# Side-chain substitutions at a nanobody's interface with a C2 domain-containing protein

The surface covered by the binder spans several strands and adjoining loops of a C2 domain-containing protein from Chondrichthyes, the cartilaginous fishes. The binder is a 119-residue nanobody (VHH), and both chains are numbered sequentially, without an antibody numbering scheme.

Target sequence: MSAPDHDWFPTHLRVTVIRARGLRPKGKNGLNKCYTVIQLGEEKFVTSVKEGTLNPEWKEQCSLQLPLVLDSSDKWVLHLVVKQSNAVTPDKFLGHVFSLCFLFDRWYSLISKPNKAVKNRGQLQLTFQFLRDNMTASSYELSKFCERGKVHHLAF

Starting design: QVQLVESGGGLVQAGGSLRLSCAASGSNFYIIQIGWYRQAPGKQRELVAAIFLFDDIDYADSVKGRFTISRDNAKNTVYLQMNSLKPGDTAVYYCNLTVLRGGVRQNYWGQGTQVTVSS

Predicted structure:
């Protein structure tokens, strides 16, 4: 192995939305039609709708293109919103989470919008994988990427 | 530093209209929510309208159908179109911005603009 390549950085973030639990009932008959919206910069993905549950399971992945510039910036904010799908009325907010660098595979507590009271909104289980040209990044490469980006770990 | 500049308040007769605007300036922040609150004398500050991420809009019940919030992302400006104004809408209106800055949630408030609705 040659000298370490400290110029490496990922090109994409793979996000897996595994499931949620303990969601607040916002749907008809006290059960929800749930989906999750995922955004990073201009990149946006929407999961399928899971009906009849307060504990939806998606197991759905997306790959989001990372910004090319590694300067410390709030452009690296990954944002997820869990919503109730409605046919006639506007879709309802169930909870959100945002994350910065140093993403951990875990359950994340869903939190209220700034204009709403703090409530227990359940949790969202996420996993993350940094990719370079669809290749899995090493632990070393990830630590270098996050050091450059330094808007991290305070989001939760 | 984030700065908020509000405009558009004033005196108007009941049934009239006003348009408030709030321009946000600064760098290195991610907008989570932007909107308007109001405070009448002797009352607590209350939400009027807010735009959360993904164009998720909330209105106070008292203004639904009469007020419309919108934003112009190119100008970092939020607007509140207030139609069919009532004396009960008399208050100081504050622009509010919730951002993520340096990984920390922060709230910024405008200095307020007076709206007075005469009967």
């Amino acid at each position: 192995m040659s000298a370490p390549d400290h110029d490496w950085f990922p090109t994409h973030l793979r996000v897996t939305v595994i499931r949620a639990r303990g969601l607040r009932p916002k749907g008809k008959n006290g059960l929800n039609k749930c989906y999750t919206v995922i955004q990073l910069g201009e990149e946006k993905f929407v999961t399928s709708v899971k009906e009849g549950t307060l504990n939806p399971e998606w197991k759905e992945q997306c790959s989001l293109q990372l910004p090319l510039v590694l300067d410390s910036s709030d452009k690296w904010v990954l944002h997820l919103v869990v919503k109730q799908s409605n046919a006639v009325t506007p879709d309802k907010f169930l909870g959100h989470v945002f994350s910065l660098c140093f993403l951990f595979d875990r359950w994340y507590s869903l939190i209220s919008k700034p204009n709403k009271a703090v409530k227990n909104r359940g949790q969202l289980q996420l996993t993350f994988q940094f990719l370079r040209d669809n290749m899995t990044a090493s632990s070393y490469e990830l630590s270098k990427f996050c050091e450059r980006g330094k808007v991290h770990h305070l989001a939760f | 530093q984030v700065q908020l500049v509000e405009s558009g308040g004033g005196l108007v007769q009941a049934g009239g209209s006003l348009r408030l605007s709030c321009a946000a300036s600064g760098s290195n922040f991610y907008i989570i929510q932007i909107g308007w609150y109001r405070q009448a004398p002797g009352k607590q500050r209350e939400l009027v309208a807010a735009i959360f991420l993904f164009d998720d809009i909330d209105y106070a019940d008292s203004v639904k159908g009469r007020f419309t919030i919108s934003r112009d992302n190119a100008k970092n400006t939020v607007y509140l179109q207030m139609n069919s104004l009532k004396p009960g809408d008399t208050a100081v209106y504050y622009c509010n911005l919730t951002v993520l800055r340096g990984g920390v949630r922060q709230n910024y408030w405008g200095q307020g603009t007076q709206v007075t609705v005469s009967s």

The covered strands carry the target's V37, Q39, H79, V81, F93, H96 and F98, while the loops contribute D74, V77 and the stretch from K113 to K116. All structures and binding outcomes described here are computed, and none is measured. Each candidate is built on the running best and compared with it, and all substitutions are in the binder.

## 1. Candidate F52Y with T98H

The F52Y and T98H variant is predicted to bind the target far worse than the starting design. The binder's F52, in CDR2, ordinarily nestles among target residues V81, F93, H96, K113 and P114, and its T98, in CDR3, also rests against P114. The variant cannot be placed reliably, so its contacts are unknown. An added hydroxyl or a bulky imidazole could crowd this area, but the effects cannot be separated. Neither substitution is kept.

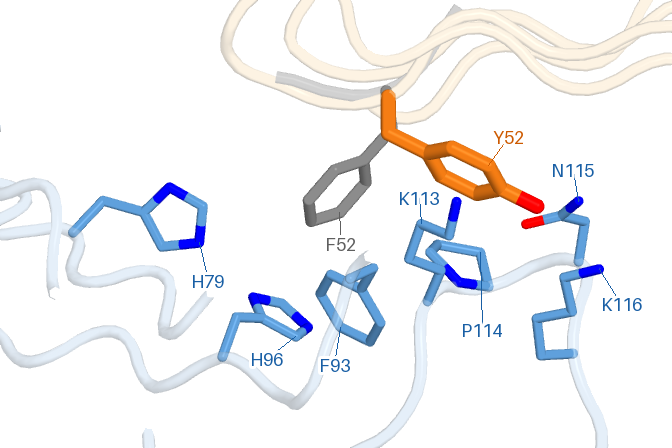
F52Y is laid onto the earlier design's pose near target residues F93, H96, K113 and P114, with the old side chain gray, the new one orange and the target's residues blue. In every panel, a dashed line is a polar contact in that particular model; the text counts only contacts that most of the models share.

## 2. Candidate D58T

With D58T, predicted binding is severely impaired. In the starting design this CDR2 aspartate forms a salt bridge with the target's K113 and a hydrogen bond with N115, whereas the variant yields no dependable model of the complex. Threonine can form hydrogen bonds but has no charge, which suggests that this lysine-bearing loop needs a carboxylate opposite it. D58 stays.

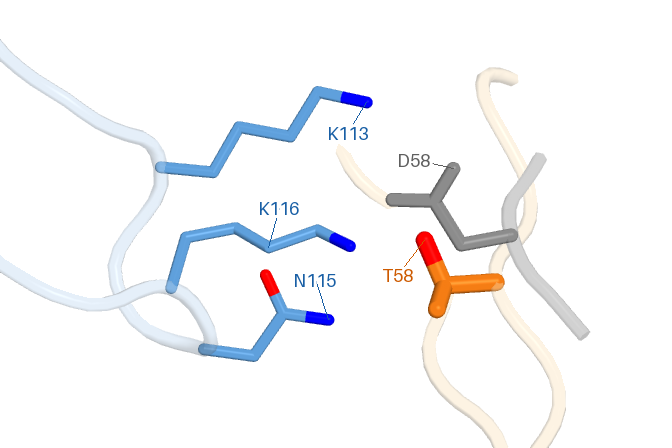
D58T is shown with target residues K113, N115 and K116.

## 3. Candidate Y30I

In terms of predicted binding, Y30I is a large step backward from the running best. The CDR1 tyrosine lies against the target's D74 and V77, and with isoleucine the binder's position becomes uncertain. Isoleucine preserves hydrophobicity but gives up the flat ring, the reach and the hydroxyl, any of which may matter at this partly polar site. The tyrosine is retained.

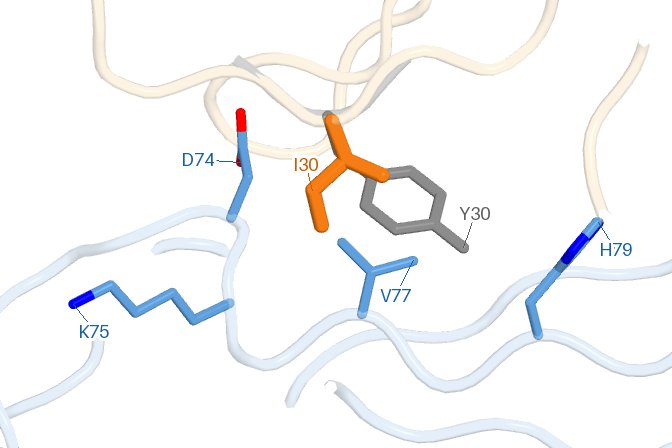
Y30I is superimposed on the earlier design's pose beside target residues D74, K75, V77 and H79.

## 4. Candidate L100I

After L100I, the predicted affinity for the target is higher. Both side chains at this CDR3 position contact the target's V77 and F98, and the new interaction appears elsewhere, as a hydrogen bond from the binder's Y30 to the target's Q39. Isoleucine branches closer to the backbone than leucine does, and may seat the binder a little differently on the same hydrophobic patch, bringing the tyrosine within reach of Q39. This candidate becomes the running best.

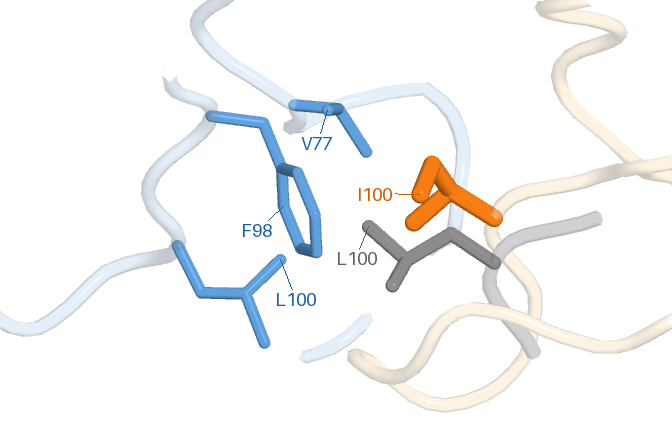
The binder's L100I is shown with V77, F98 and the target's own L100.

## 5. Candidate Q33L with D56S

The variant carrying Q33L and D56S is expected to bind much more weakly than the running best. Q33, in CDR1, rests against the target's P114 and N115, while D56, in CDR2, lies along K113 and forms a salt bridge with it. No trustworthy arrangement emerges for the variant. Serine removes a charge and leucine removes a polar amide, both facing the same target loop, so either could be responsible. Both are discarded.

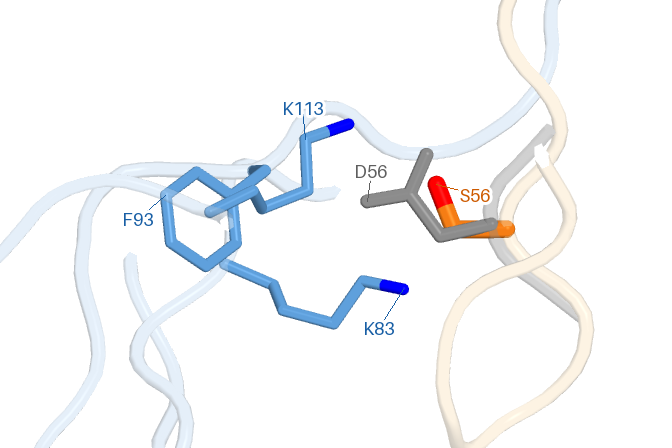
D56S is laid onto the earlier design's pose near target residues K83, F93 and K113.

## 6. Candidate I31E with R105Q

When I31E and R105Q are combined, computed binding is improved. Position 31, in CDR1, has no persistent contact with the target as either residue. In CDR3, R105 hydrogen-bonds to the target's H96 in the running best, whereas Q105 only grazes F98 and P114. Elsewhere, the binder's Y30 gains a hydrogen bond to the target's H79, and its F54 loses a contact with K44.

The local contacts do not explain the gain. Both substitutions make the binder's charge more negative, which may suit a surface bearing several lysines, but neither can be credited alone. The pair joins L100I in the running best.

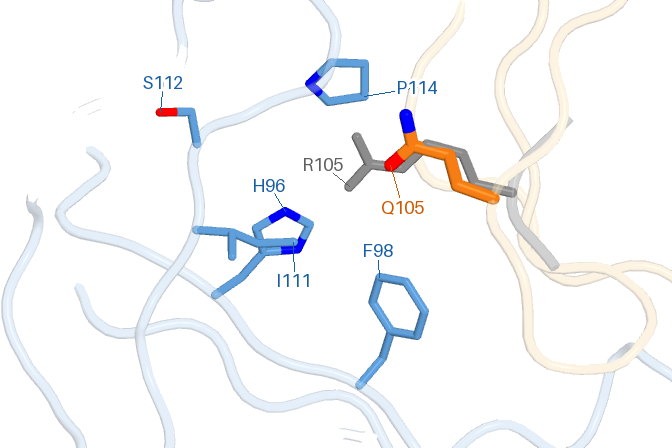
R105Q is shown near target residues H96, F98 and P114.

## 7. Candidate Y30H with D58G

Together, Y30H and D58G are a major setback in predicted binding. In the running best, Y30 hydrogen-bonds to the target's Q39 and H79 and lies against K75, V77 and H79. D58 forms salt bridges with K113 and K116 and a hydrogen bond with N115. The variant has no reliable placement on the target. Histidine probably falls short of the tyrosine's partners and glycine offers no side chain to the lysines, although their shares of the loss are unknown. The running best is unchanged.

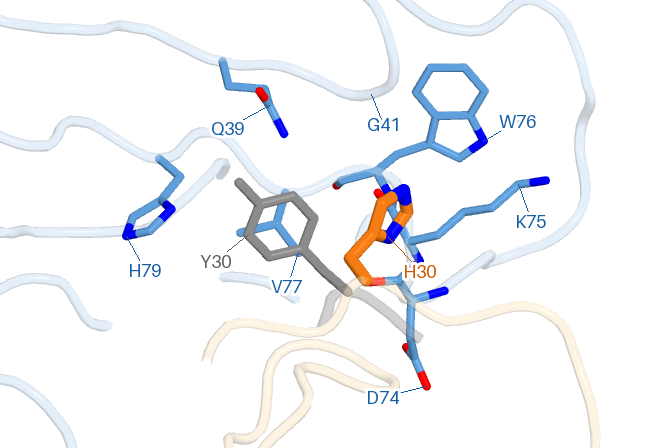
Y30H is superimposed on the earlier design's pose among target residues Q39, K75, V77 and H79.

## 8. Candidate Q33G

Following Q33G, the modelled affinity is far lower. Glutamine lies against the target's P114 and N115, while glycine maintains no contact. The interface also rearranges: the binder's Y30 loses its hydrogen bond to Q39, its framework residue L47 leaves N115, and F52 leaves V81. The binder's Y37 now touches and hydrogen-bonds to N115, and F54 regains K44, but these additions evidently do not compensate. The glutamine appears to fill space that helps align the rest of the interface, and it is retained.

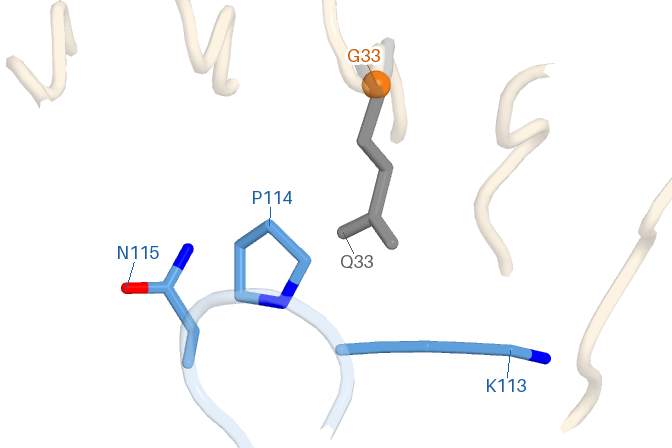
Q33G is shown opposite target residues K113, P114 and N115.

## 9. Candidate F29M with I100L

The F29M and I100L variant is predicted to bind the target less well. F29, in CDR1, only brushes the target's D74 and K75, and methionine brushes D74 alone. Leucine at binder position 100 preserves the contacts with V77 and F98, and the binder's Q105 settles against F98, but the hydrogen bond from Y30 to the target's Q39 disappears. Because that bond arrived with isoleucine, the reversion is a plausible cause, though this pair alone cannot establish it. Neither substitution is carried forward.

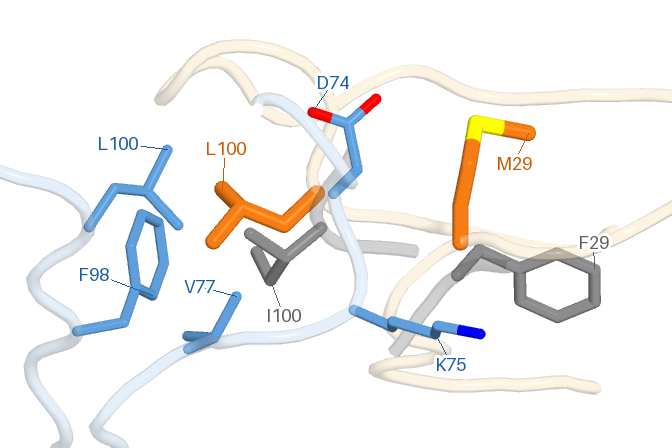
The binder's I100L and F29M are shown with target residues D74, K75, V77 and F98.

## 10. Candidate F52I

With F52I, computed binding is greatly weakened. The phenylalanine spans the target's V81, F93, H96, K113 and P114, and its replacement leaves no credible bound arrangement. Since isoleucine is also nonpolar, hydrophobicity alone seems insufficient. The site probably requires the size and flat shape of a phenyl ring to meet its aromatic residues and proline. F52 stays.

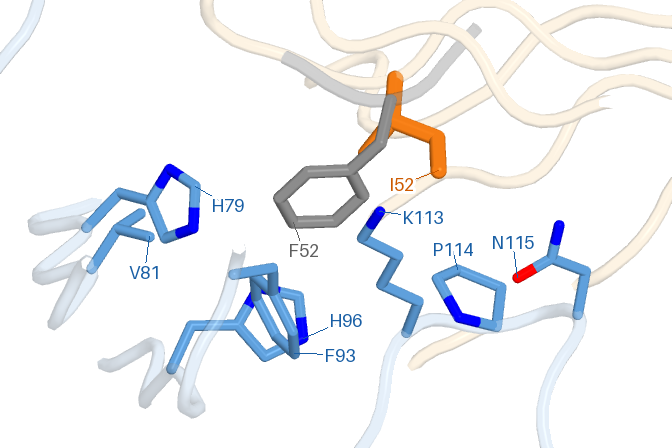
F52I is shown among target residues V81, F93, H96, K113 and P114.

## 11. Candidate F54W with D56Q

In predicted binding, F54W with D56Q falls far behind the running best. F54, in CDR2, covers the target's V37, Q39 and V81, and D56 pairs with K113. The variant's position is too uncertain for contacts to be assigned. Tryptophan may be too large for its site, and glutamine cannot form the salt bridge. Both failing pairs that alter D56 remove its charge, but each includes a second substitution, so its importance remains an inference. The pair is dropped.

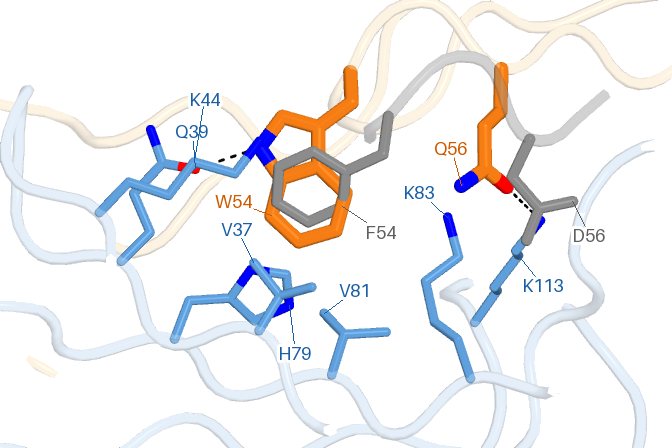
F54W and D56Q are shown with target residues including V37, Q39, V81 and K113.

## 12. Candidate I100L

After I100L alone, the expected affinity is lower. Leucine again meets the target's V77 and F98, and the binder's Y30 again loses its hydrogen bond to Q39. The reversion therefore causes a predicted loss without F29M. The result mirrors candidate 4 and supports the inference that side-chain shape here influences a polar contact made by another loop. Isoleucine is kept.

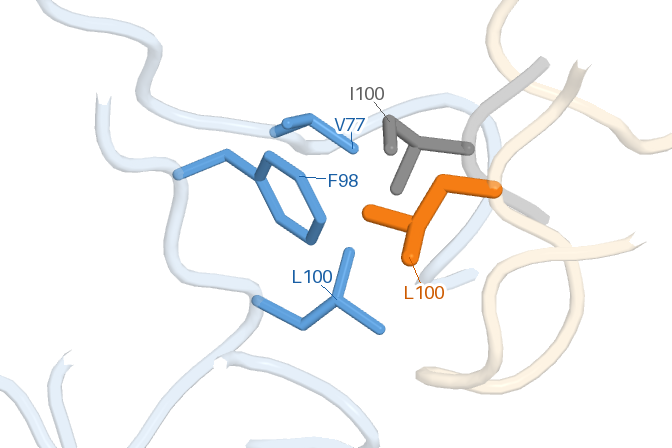
The binder's I100L is shown against V77, F98 and the target's own L100.

## 13. Candidate D58Q

The D58Q variant is predicted to bind the target worse. The aspartate's salt bridges to the target's K113 and K116 give way to glancing contacts, and its hydrogen bond to N115 is lost. The binder's Q33 and L47 also part from N115, while its Y37 gains contact and a hydrogen bond there and F54 reaches K44. The penalty is milder than that of D58T, although the two are made in different backgrounds. Every replacement tried here is neutral and every such candidate fares worse, which points to the negative charge as the useful property. D58 is retained.

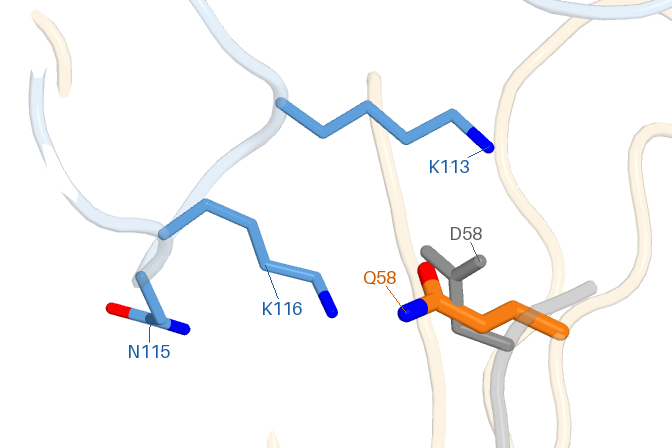
D58Q is shown beside target residues K113, N115 and K116.

## 14. Candidate I100D

With I100D, modelled binding is severely impaired. Aspartate still touches the target's F98 but loses V77, and the binder shifts on the target. Its Y30 loses the hydrogen bonds to Q39 and H79, and its F52 separates from V81. A carboxylate is costly to shield from water and offers little to a valine and a phenylalanine, which probably explains why it is so much more disruptive than leucine. I100 stays.

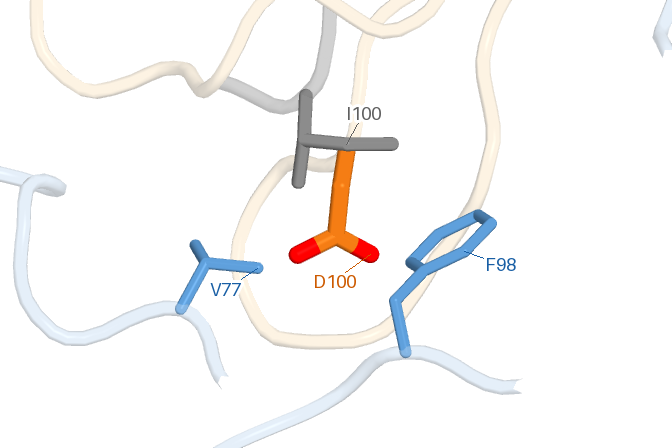
I100D is shown with target residues V77 and F98.

## 15. Candidate F52Q with G102A

F52Q with G102A is a large step backward in expected binding. F52 normally occupies the site between the target's V81, F93, H96, K113 and P114, and G102, in CDR3, makes a backbone hydrogen bond to D74. The variant cannot be positioned with any assurance. Losing the ring could suffice, as F52I suggests, while alanine might also restrict the backbone geometry that glycine allows. Neither substitution is adopted.

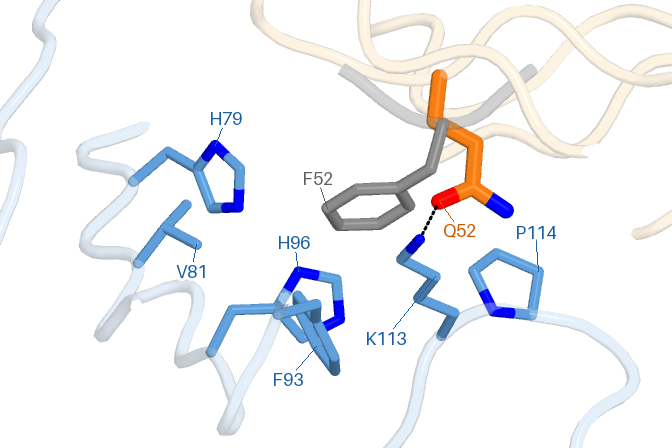
F52Q is shown among target residues V81, F93, H96, K113 and P114.

## The resulting design and what the target favors

The best design overall is candidate 6, which carries I31E, L100I and R105Q. It is predicted to bind far better than the starting design, although its modelled interface is only moderately certain.

Final design: QVQLVESGGGLVQAGGSLRLSCAASGSNFYEIQIGWYRQAPGKQRELVAAIFLFDDIDYADSVKGRFTISRDNAKNTVYLQMNSLKPGDTAVYYCNLTVIRGGVQQNYWGQGTQVTVSS

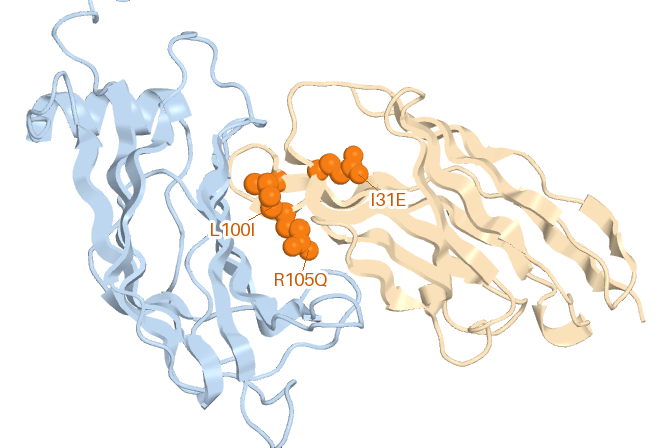
The whole final complex is shown with the target pale blue, the binder pale orange and the side chains that differ from the start as orange spheres.

The predictions favor phenylalanine at binder position 52, facing the target's V81, F93, H96 and P114, and tyrosine at 30, reaching Q39 and H79. Position 100 does best with isoleucine against V77 and F98. The target's K113 to K116 loop calls for aspartate at 58 and for glutamine at 33, beside P114 and N115. There is weaker support for keeping F54, D56, T98 and G102, which change only in pairs, and E31 and Q105 are favored only as a combination.

The predictions argue against removing the rings at binder positions 30 and 52, neutralizing 58, stripping the side chain from 33, or placing a negative charge at 100. Even leucine in place of isoleucine at 100 carries a computed cost, so this surface appears to select for shape as well as hydrophobicity.